# Editing a minibinder against a putative pre-16S rRNA nuclease

The binder covered a mixed surface on its target, a putative pre-16S rRNA nuclease from Pseudomonadota. On one side lay the acidic end of a helix. Beside it, strands, a connecting loop and the amino terminus formed a largely uncharged patch. All structures and outcomes described here were computed, and none was measured in an experiment.

Target sequence: MATLLGFDYGSHKIGVAVGQTLTQSANPLTTLGNRRGKPDWERIGTLIEEWQPDALVVGHPFEMTDREANNAEPAKRFARQLHGRYHLPVHLIDERLTTRAAWLDLGAEAARDPTRVDAWAAKLILETWLRQ

Starting minibinder, 68 residues: MKTVEEIRRMSPEEALRLYRRLRREAKRRGIDLSAIKLFGFAFAAGRAKFPSEEIAREVVRAINEVLQ

Folding the sequences together gives this model.
Amino acid sequence: MATLLGFDYGSHKIGVAVGQTLTQSANPLTTLGNRRGKPDWERIGTLIEEWQPDALVVGHPFEMTDREANNAEPAKRFARQLHGRYHLPVHLIDERLTTRAAWLDLGAEAARDPTRVDAWAAKLILETWLRQ
Amino acid sequence: MKTVEEIRRMSPEEALRLYRRLRREAKRRGIDLSAIKLFGFAFAAGRAKFPSEEIAREVVRAINEVLQ
Repeated sequence: MATLLGFDYGSHKIGVAVGQTLTQSANPLTTLGNRRGKPDWERIGTLIEEWQPDALVVGHPFEMTDREANNAEPAKRFARQLHGRYHLPVHLIDERLTTRAAWLDLGAEAARDPTRVDAWAAKLILETWLRQ
Repeated sequence: MKTVEEIRRMSPEEALRLYRRLRREAKRRGIDLSAIKLFGFAFAAGRAKFPSEEIAREVVRAINEVLQ
């Protein structure tokens, strides 16, 4: 059994969730700042020390156009930075695989607590990866 | 010594304090962290939820091994 952290990378905010292979489920943790493409590495390091993950998962955004590579590059760079800093395996996953289910769950979560939307998105991203 | 019932009744804050203590001590003694991390994961949603009673007992055994 393995513990993972999942990340919903955004230009202003990064959602974080924790997941477990045994249950194939994830829980939202927190939302971190991302100032001008500068992630909150201090808080990321604290989360990694706290949860001792065996691997990391980063969702990458997808547009319906041929600009997929350009739109995904900031998330791919973030994944490379995670690997370089923490020497953990980092997996990328296409966020389109969760879009419809995530939209329904995010709508419900946004109605309850808008400040948790990014962490909930990270939960959905991580659960998509766990189901693969 | 902890019991399954005690673990299930812990507040999230109490559980996280225990988890941090267990993690620190298990690392010091070279005890496997897998069950300890499952304990921490169960409380990330606010209450301990384990897939089965047998798994809950396994987690409690691991907790008690670290506490002795």

In the starting model, the binder's helix 2 faced the acidic side. Its R20 and R23 formed salt bridges with target E50, its K27 paired with target E49, and its Y19 hydrogen-bonded to the E50 backbone. Helix 3 crossed the neighboring surface, placing binder K37 beside target Q52 and D54 and binder F41 over the strands.

Each round applied its edits to the running best, which at first was the starting design.

## Round 1: K27->L + S34->Y + P51->L

The combination K27->L + S34->Y + P51->L came out level with the starting design in the prediction and was not kept. The binder adopted a different pose. Position 27 traded its salt bridge with target E49 for contact with target Y9, G10, P61 and P74. Position 34 moved from target M1 to P114 and V117, while position 51 left target T23 without finding a steady partner. Similar outcomes could thus conceal quite different interfaces.

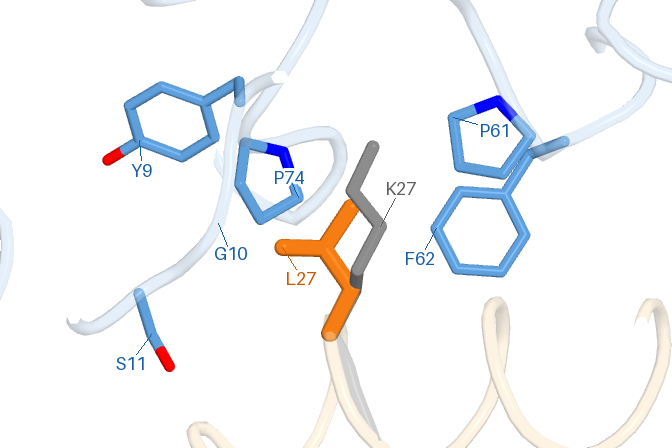
K27->L near target Y9, G10, P61 and P74, with the old binder laid onto the new pose, the old side chain gray, the new one orange and target residues blue. Here and below, any dashes link polar atoms that lie close in one sampled model; the text goes by what most predictions agree on, which may be fewer bonds.

## Round 2: F41->N

With F41->N, the modelled interface deteriorated. The phenylalanine had lain across target V18, G19, Q20, S25, A26 and N27, and without it the binder could not be placed reliably. A small polar amide probably could not replace the broad, flat surface that the ring offered these strands. F41 stayed.

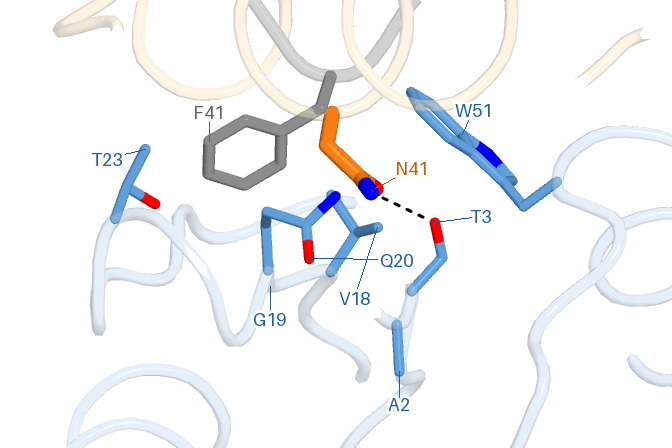
F41->N with target V18, G19, Q20 and W51.

## Round 3: A45->H

The calculation was indifferent to A45->H, so alanine remained. This helix 3 residue had only grazed target N27, whereas histidine rested against both N27 and P28. The extra contact brought no evident advantage.

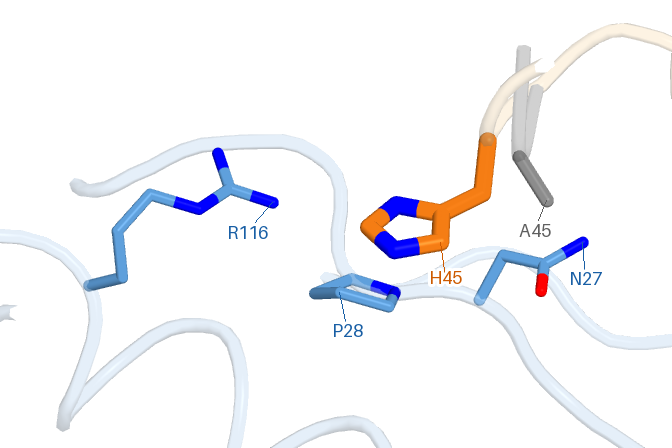
A45->H beside target N27, P28 and R116.

## Round 4: R23->M

R23->M came out far ahead in the prediction and became the running best. On helix 2, the arginine had made a salt bridge with target E50, hydrogen-bonded to the backbone of E49 and E50, and touched Q52. Methionine kept only the Q52 contact. Nearby, binder Y19 gained contact with target W51 and binder L33 with target Q52, while binder R20 lost its close packing against target E50 but kept the salt bridge.

Burying a charged group costs it favorable interactions with water, which a salt bridge does not always repay. A flexible, nonpolar methionine may have avoided that cost and let its neighbors settle closer.

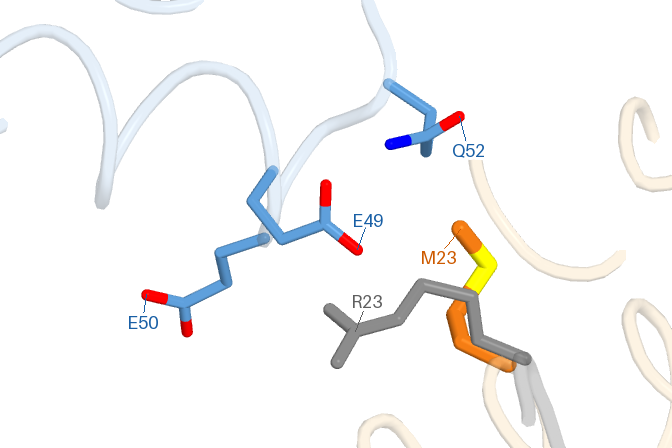
R23->M with target E49, E50 and Q52.

## Round 5: F41->M + A44->I + P51->S

F41->M + A44->I + P51->S was strongly disfavored by the calculation and was dropped. In the running best, binder F41 covered the strands and made a backbone hydrogen bond to target N27. Binder A44 also touched N27, and the binder's loop residue P51 met target T23. The variant had no dependable pose. Losing the ring was a plausible cause, given round 2, but the edits could not be separated.

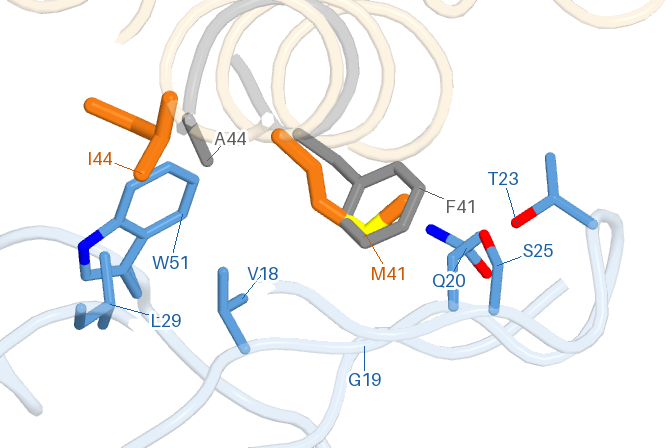
F41->M + A44->I among target V18, Q20, S25, L29 and W51.

## Round 6: R20->H + K27->T + A45->K

After R20->H + K27->T + A45->K, the modelled interface deteriorated sharply, and the running best stood. The helix 2 edits removed the side chains that paired with target E50 and E49, while a long, charged lysine replaced the alanine next to target N27. The binder's placement became uncertain. Weaker charge pairing with the acidic helix may have been responsible, although the new lysine could also have contributed.

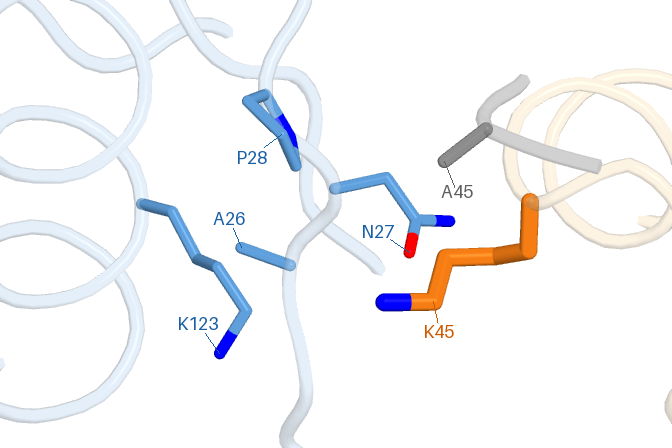
A45->K, laid onto the earlier design's pose, near target A26, N27, P28 and K123.

## Round 7: K27->F

On its own, K27->F came out far behind in the prediction. The lysine had formed a salt bridge with target E49, which an uncharged ring could not supply, and no convincing pose emerged. That charge pair probably helped locate the binder on this site, a reading consistent with the changed pose in round 1. K27 was retained.

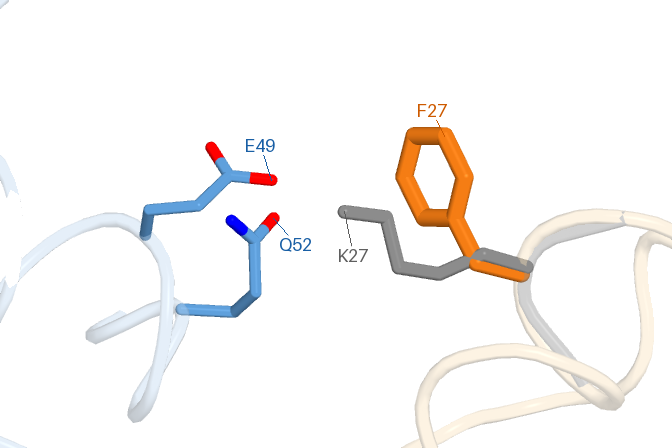
K27->F, laid onto the earlier design's pose, beside target E49 and Q52.

## Round 8: A45->L

A45->L left the prediction essentially unchanged and was not adopted. Leucine reached beyond alanine's partner, target N27, to L29 and W51. Binder R47 picked up contact with target N27 as binder A44 lost it. The position had room for a larger side chain, but the rearranged packing seemed to offer no net benefit.

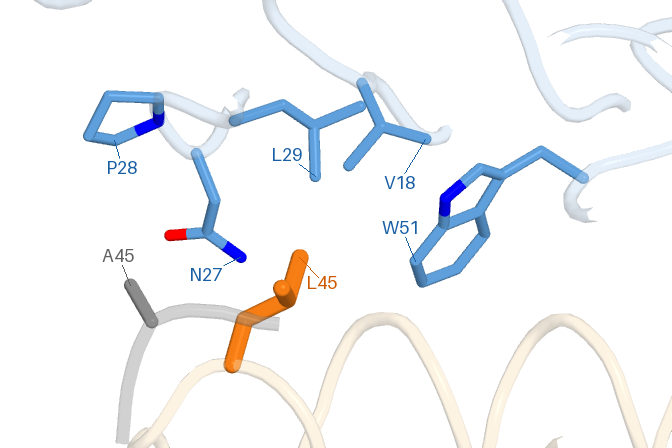
A45->L with target N27, L29 and W51.

## Round 9: Y19->H

The calculation disfavored Y19->H, and tyrosine stayed on helix 2. Histidine preserved the contact with target W51 but lost the hydrogen bond to the backbone of target E50. Renewed packing of binder R20 against E50 did not compensate. The longer tyrosine, tipped with a hydroxyl, was probably better able to reach the backbone while lying against the tryptophan.

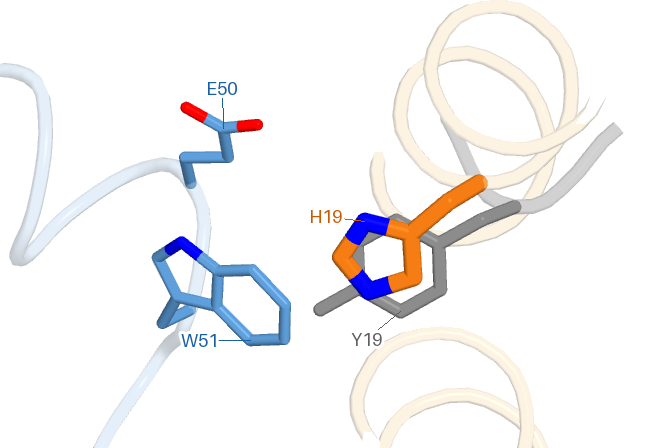
Y19->H next to target E50 and W51.

## Round 10: A45->S

With A45->S, the design came out neither ahead nor behind in the prediction, so alanine was kept. Serine maintained the contact with target N27 and added a hydrogen bond to it. Such a bond may gain little when both partners could otherwise bond to water.

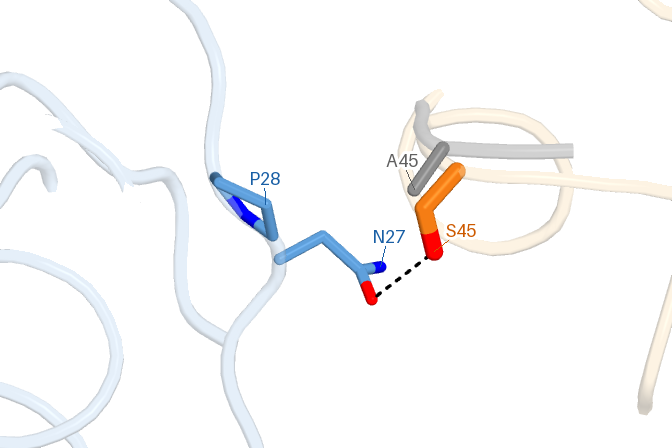
A45->S beside target N27 and P28.

## Round 11: K37->N

The modelled interface deteriorated greatly with K37->N. From helix 3, the lysine had lain against target T3 and Q52, hydrogen-bonded to the Q52 backbone and formed a salt bridge with D54. The asparagine variant could not be positioned with confidence. Shorter and neutral, the new side chain presumably lacked both the reach and the charge for these interactions, and K37 remained.

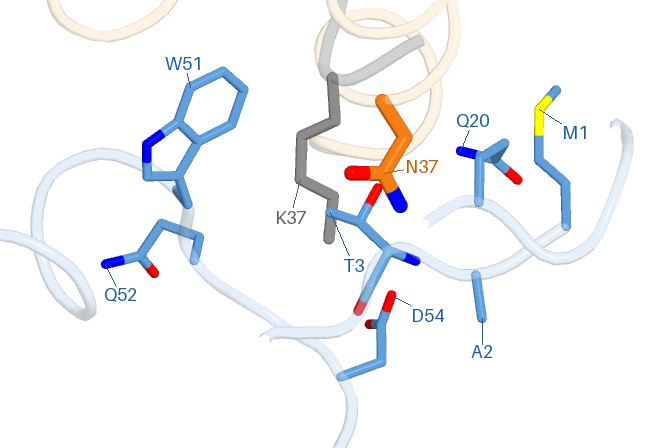
K37->N, laid onto the earlier design's pose, with target T3, Q52 and D54.

## Round 12: L38->K + F41->V + I55->V

L38->K + F41->V + I55->V fell far behind in the prediction and was set aside. Binder L38 had touched target M1 and Q20, binder F41 had spanned the strands, and I55, on the binder's helix 4, had just brushed target L22. No reliable pose remained. Adding a charge while shrinking the aromatic residue probably disrupted the nonpolar face of helix 3, though each edit's share was unknown.

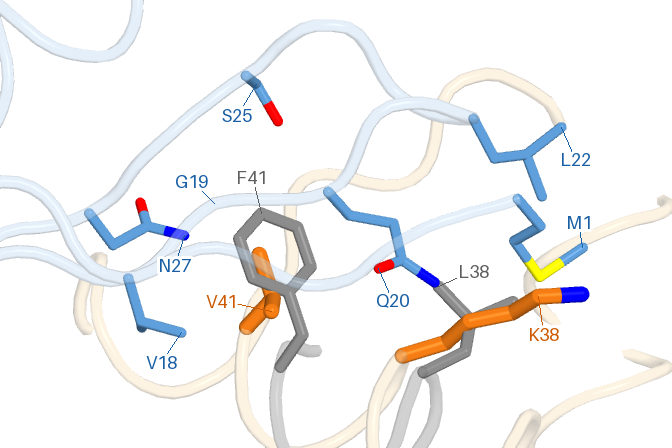
F41->V + L38->K near target M1, V18, Q20, L22 and N27.

## Round 13: L16->K + K37->R + F41->S

The calculation heavily disfavored L16->K + K37->R + F41->S, leaving the running best unchanged. Binder L16 had made only glancing contact with target E50, whereas binder K37 and F41 had been closely engaged with the target. The variant found no settled placement. Because the ring at position 41 was lost too, this round could not show whether arginine was an acceptable substitute for lysine opposite target D54.

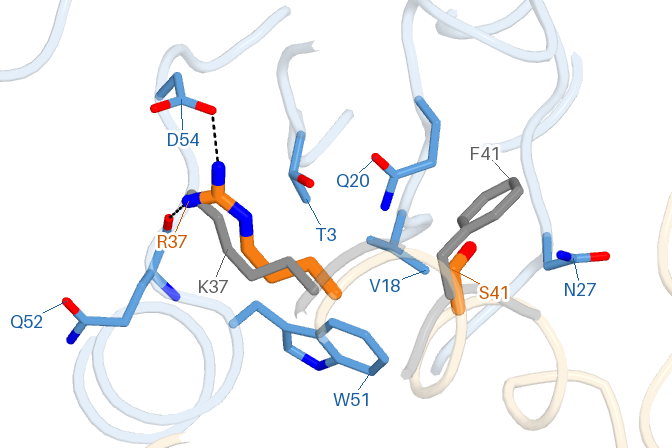
F41->S + K37->R with target T3, V18, Q20, Q52 and D54.

## Round 14: A35->L + L38->F + A48->G

With A35->L + L38->F + A48->G, the modelled interface improved, and all three edits entered the running best. On helix 3, L35 rested against target M1, which alanine had scarcely reached. F38 kept leucine's contacts with target M1 and Q20 and extended to L22 and T23, while binder F41 gave up its contact with T23. Loop position 48 had no steady target partner before or after.

Fuller nonpolar coverage of the target's amino terminus and loop was a likely explanation, but no single edit could be credited.

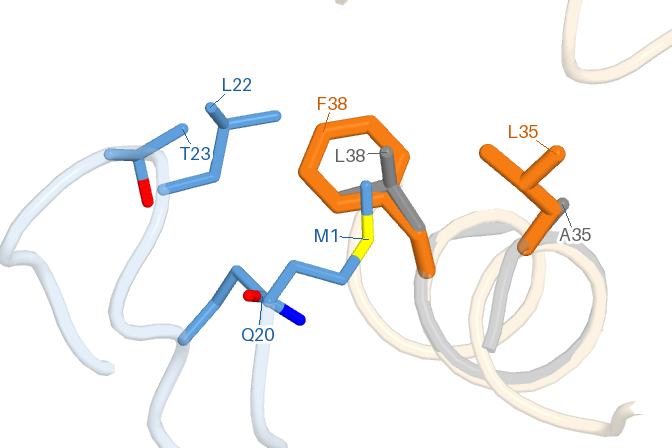
L38->F + A35->L beside target M1, Q20, L22 and T23.

## Round 15: A44->V

A44->V was strongly favored by the calculation and was carried forward. Alanine at this helix 3 position had touched target N27, whereas valine met target W51. Binder A45 also gained contact with W51, and the binder's R20 and P51 settled against target E50 and T23, respectively. The compact, branched side chain may have filled space beside the tryptophan and seated the binder more snugly across the site.

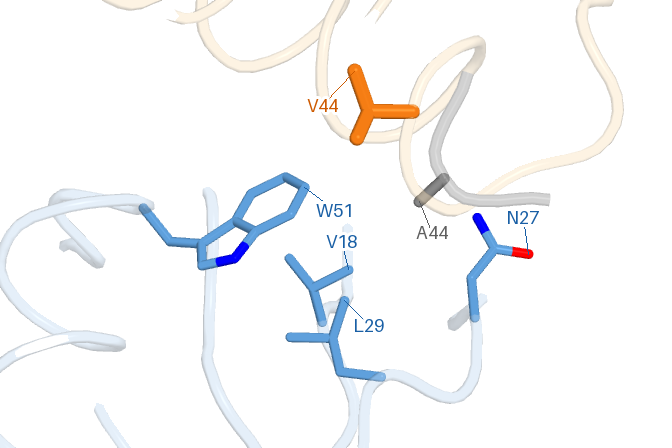
A44->V among target V18, N27, L29 and W51.

## Round 16: S34->M + K37->M + F38->W

S34->M + K37->M + F38->W came out far behind the new running best in the prediction and was discarded. Binder S34 had touched target M1, and binder F38 had covered target M1, Q20, L22 and T23. The variant's pose was unresolved. Methionine at position 37 could not form lysine's salt bridge to target D54, a likely liability after round 11, but crowding by the other two replacements was also possible.

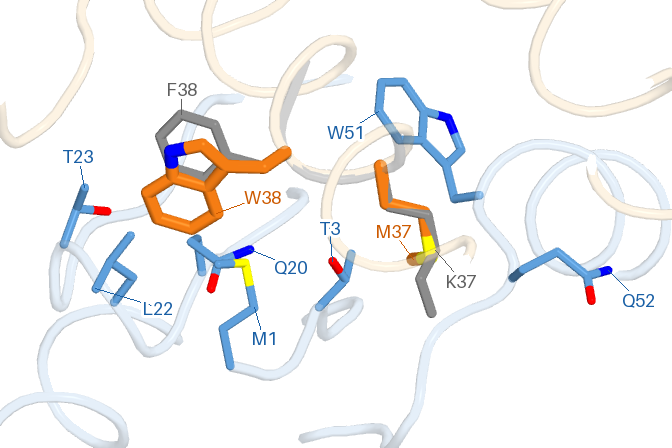
K37->M + F38->W, laid onto the earlier design's pose, near target M1, T3, Q20, L22 and Q52.

## Round 17: F38->K

Under F38->K alone, the modelled interface deteriorated severely, so F38 stayed. The ring had contacted target M1, Q20, L22 and T23, and the lysine variant had no trustworthy pose. This patch had accommodated both leucine and phenylalanine, which suggested that it suited a nonpolar side chain and offered little to offset a buried charge.

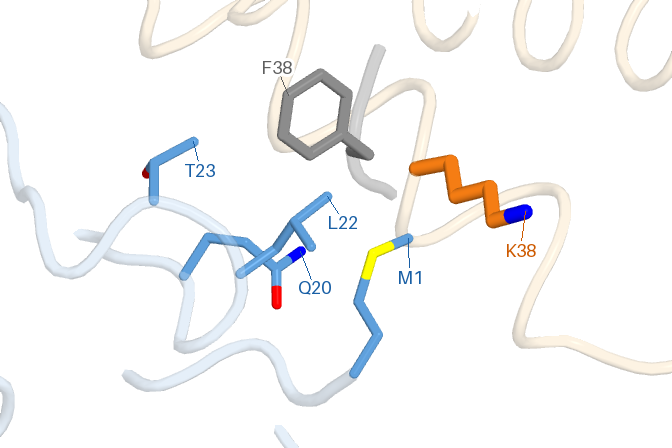
F38->K with target M1, Q20, L22 and T23.

## Round 18: M23->R + A45->S + I55->T

M23->R + A45->S + I55->T was disfavored by the calculation and was not kept. Arginine retained methionine's contact with target Q52 and restored the salt bridge and backbone hydrogen bond to E50. Serine lost alanine's contact with target W51 and only skimmed N27, while threonine hardly reached target L22, where isoleucine had rested.

Elsewhere, binder F41 lost its contact with target S25 and its backbone hydrogen bond to N27. Binder V44 gained target V18 and L29, and binder P51 shifted from target T23 to L22. Round 4 made the arginine a reasonable suspect, though looser packing at positions 45 and 55 may also have mattered.

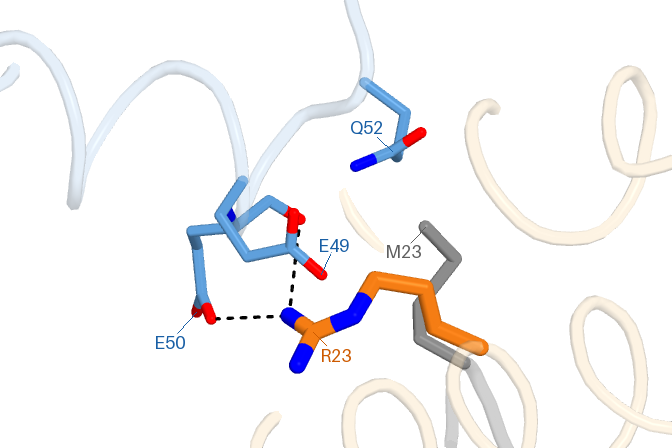
M23->R beside target E49, E50 and Q52.

## The design with R23->M + A35->L + L38->F + A44->V + A48->G

The overall best was the design from round 15, which also carried the edits from rounds 4 and 14. It came out far ahead of the starting design in the prediction, with a confidently modelled interface.

Final sequence: MKTVEEIRRMSPEEALRLYRRLMREAKRRGIDLSLIKFFGFAFVAGRGKFPSEEIAREVVRAINEVLQ

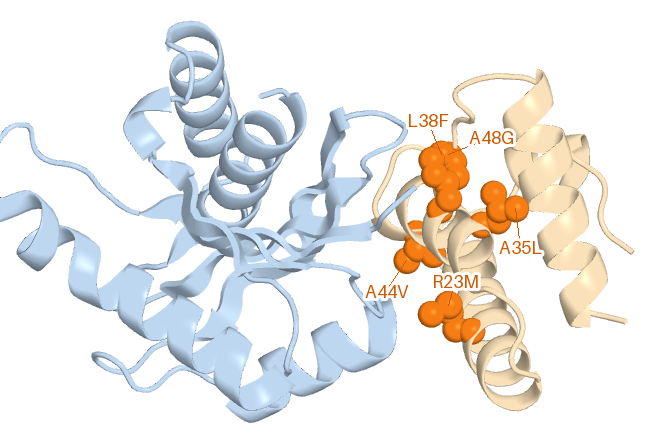
The whole final complex, with the target pale blue, the binder pale orange and the side chains that differ from the start shown as orange spheres.

## What the predictions favored against this target

Along the binder's helix 3, the predictions favored a broad nonpolar face: phenylalanine at 41 over the target's strands, valine at 44 against target W51, and a large hydrophobic residue at 38 by target M1 and L22. Binder F38 and L35 were favored as part of a group with G48. Position 45 was permissive, accepting histidine, leucine or serine as single edits without gain.

Around the end of the target's acidic helix, the predictions favored binder lysines at 27 and 37, opposite target E49 and D54, and a tyrosine at 19 reaching the backbone of target E50. At binder position 23 they preferred methionine to arginine, despite the lost salt bridge.

The changes to avoid, according to the calculation, were shrinking F41, placing lysine at 38, shortening Y19, and removing the charge from K27 or K37. An added contact or hydrogen bond was not in itself a sign of stronger predicted binding.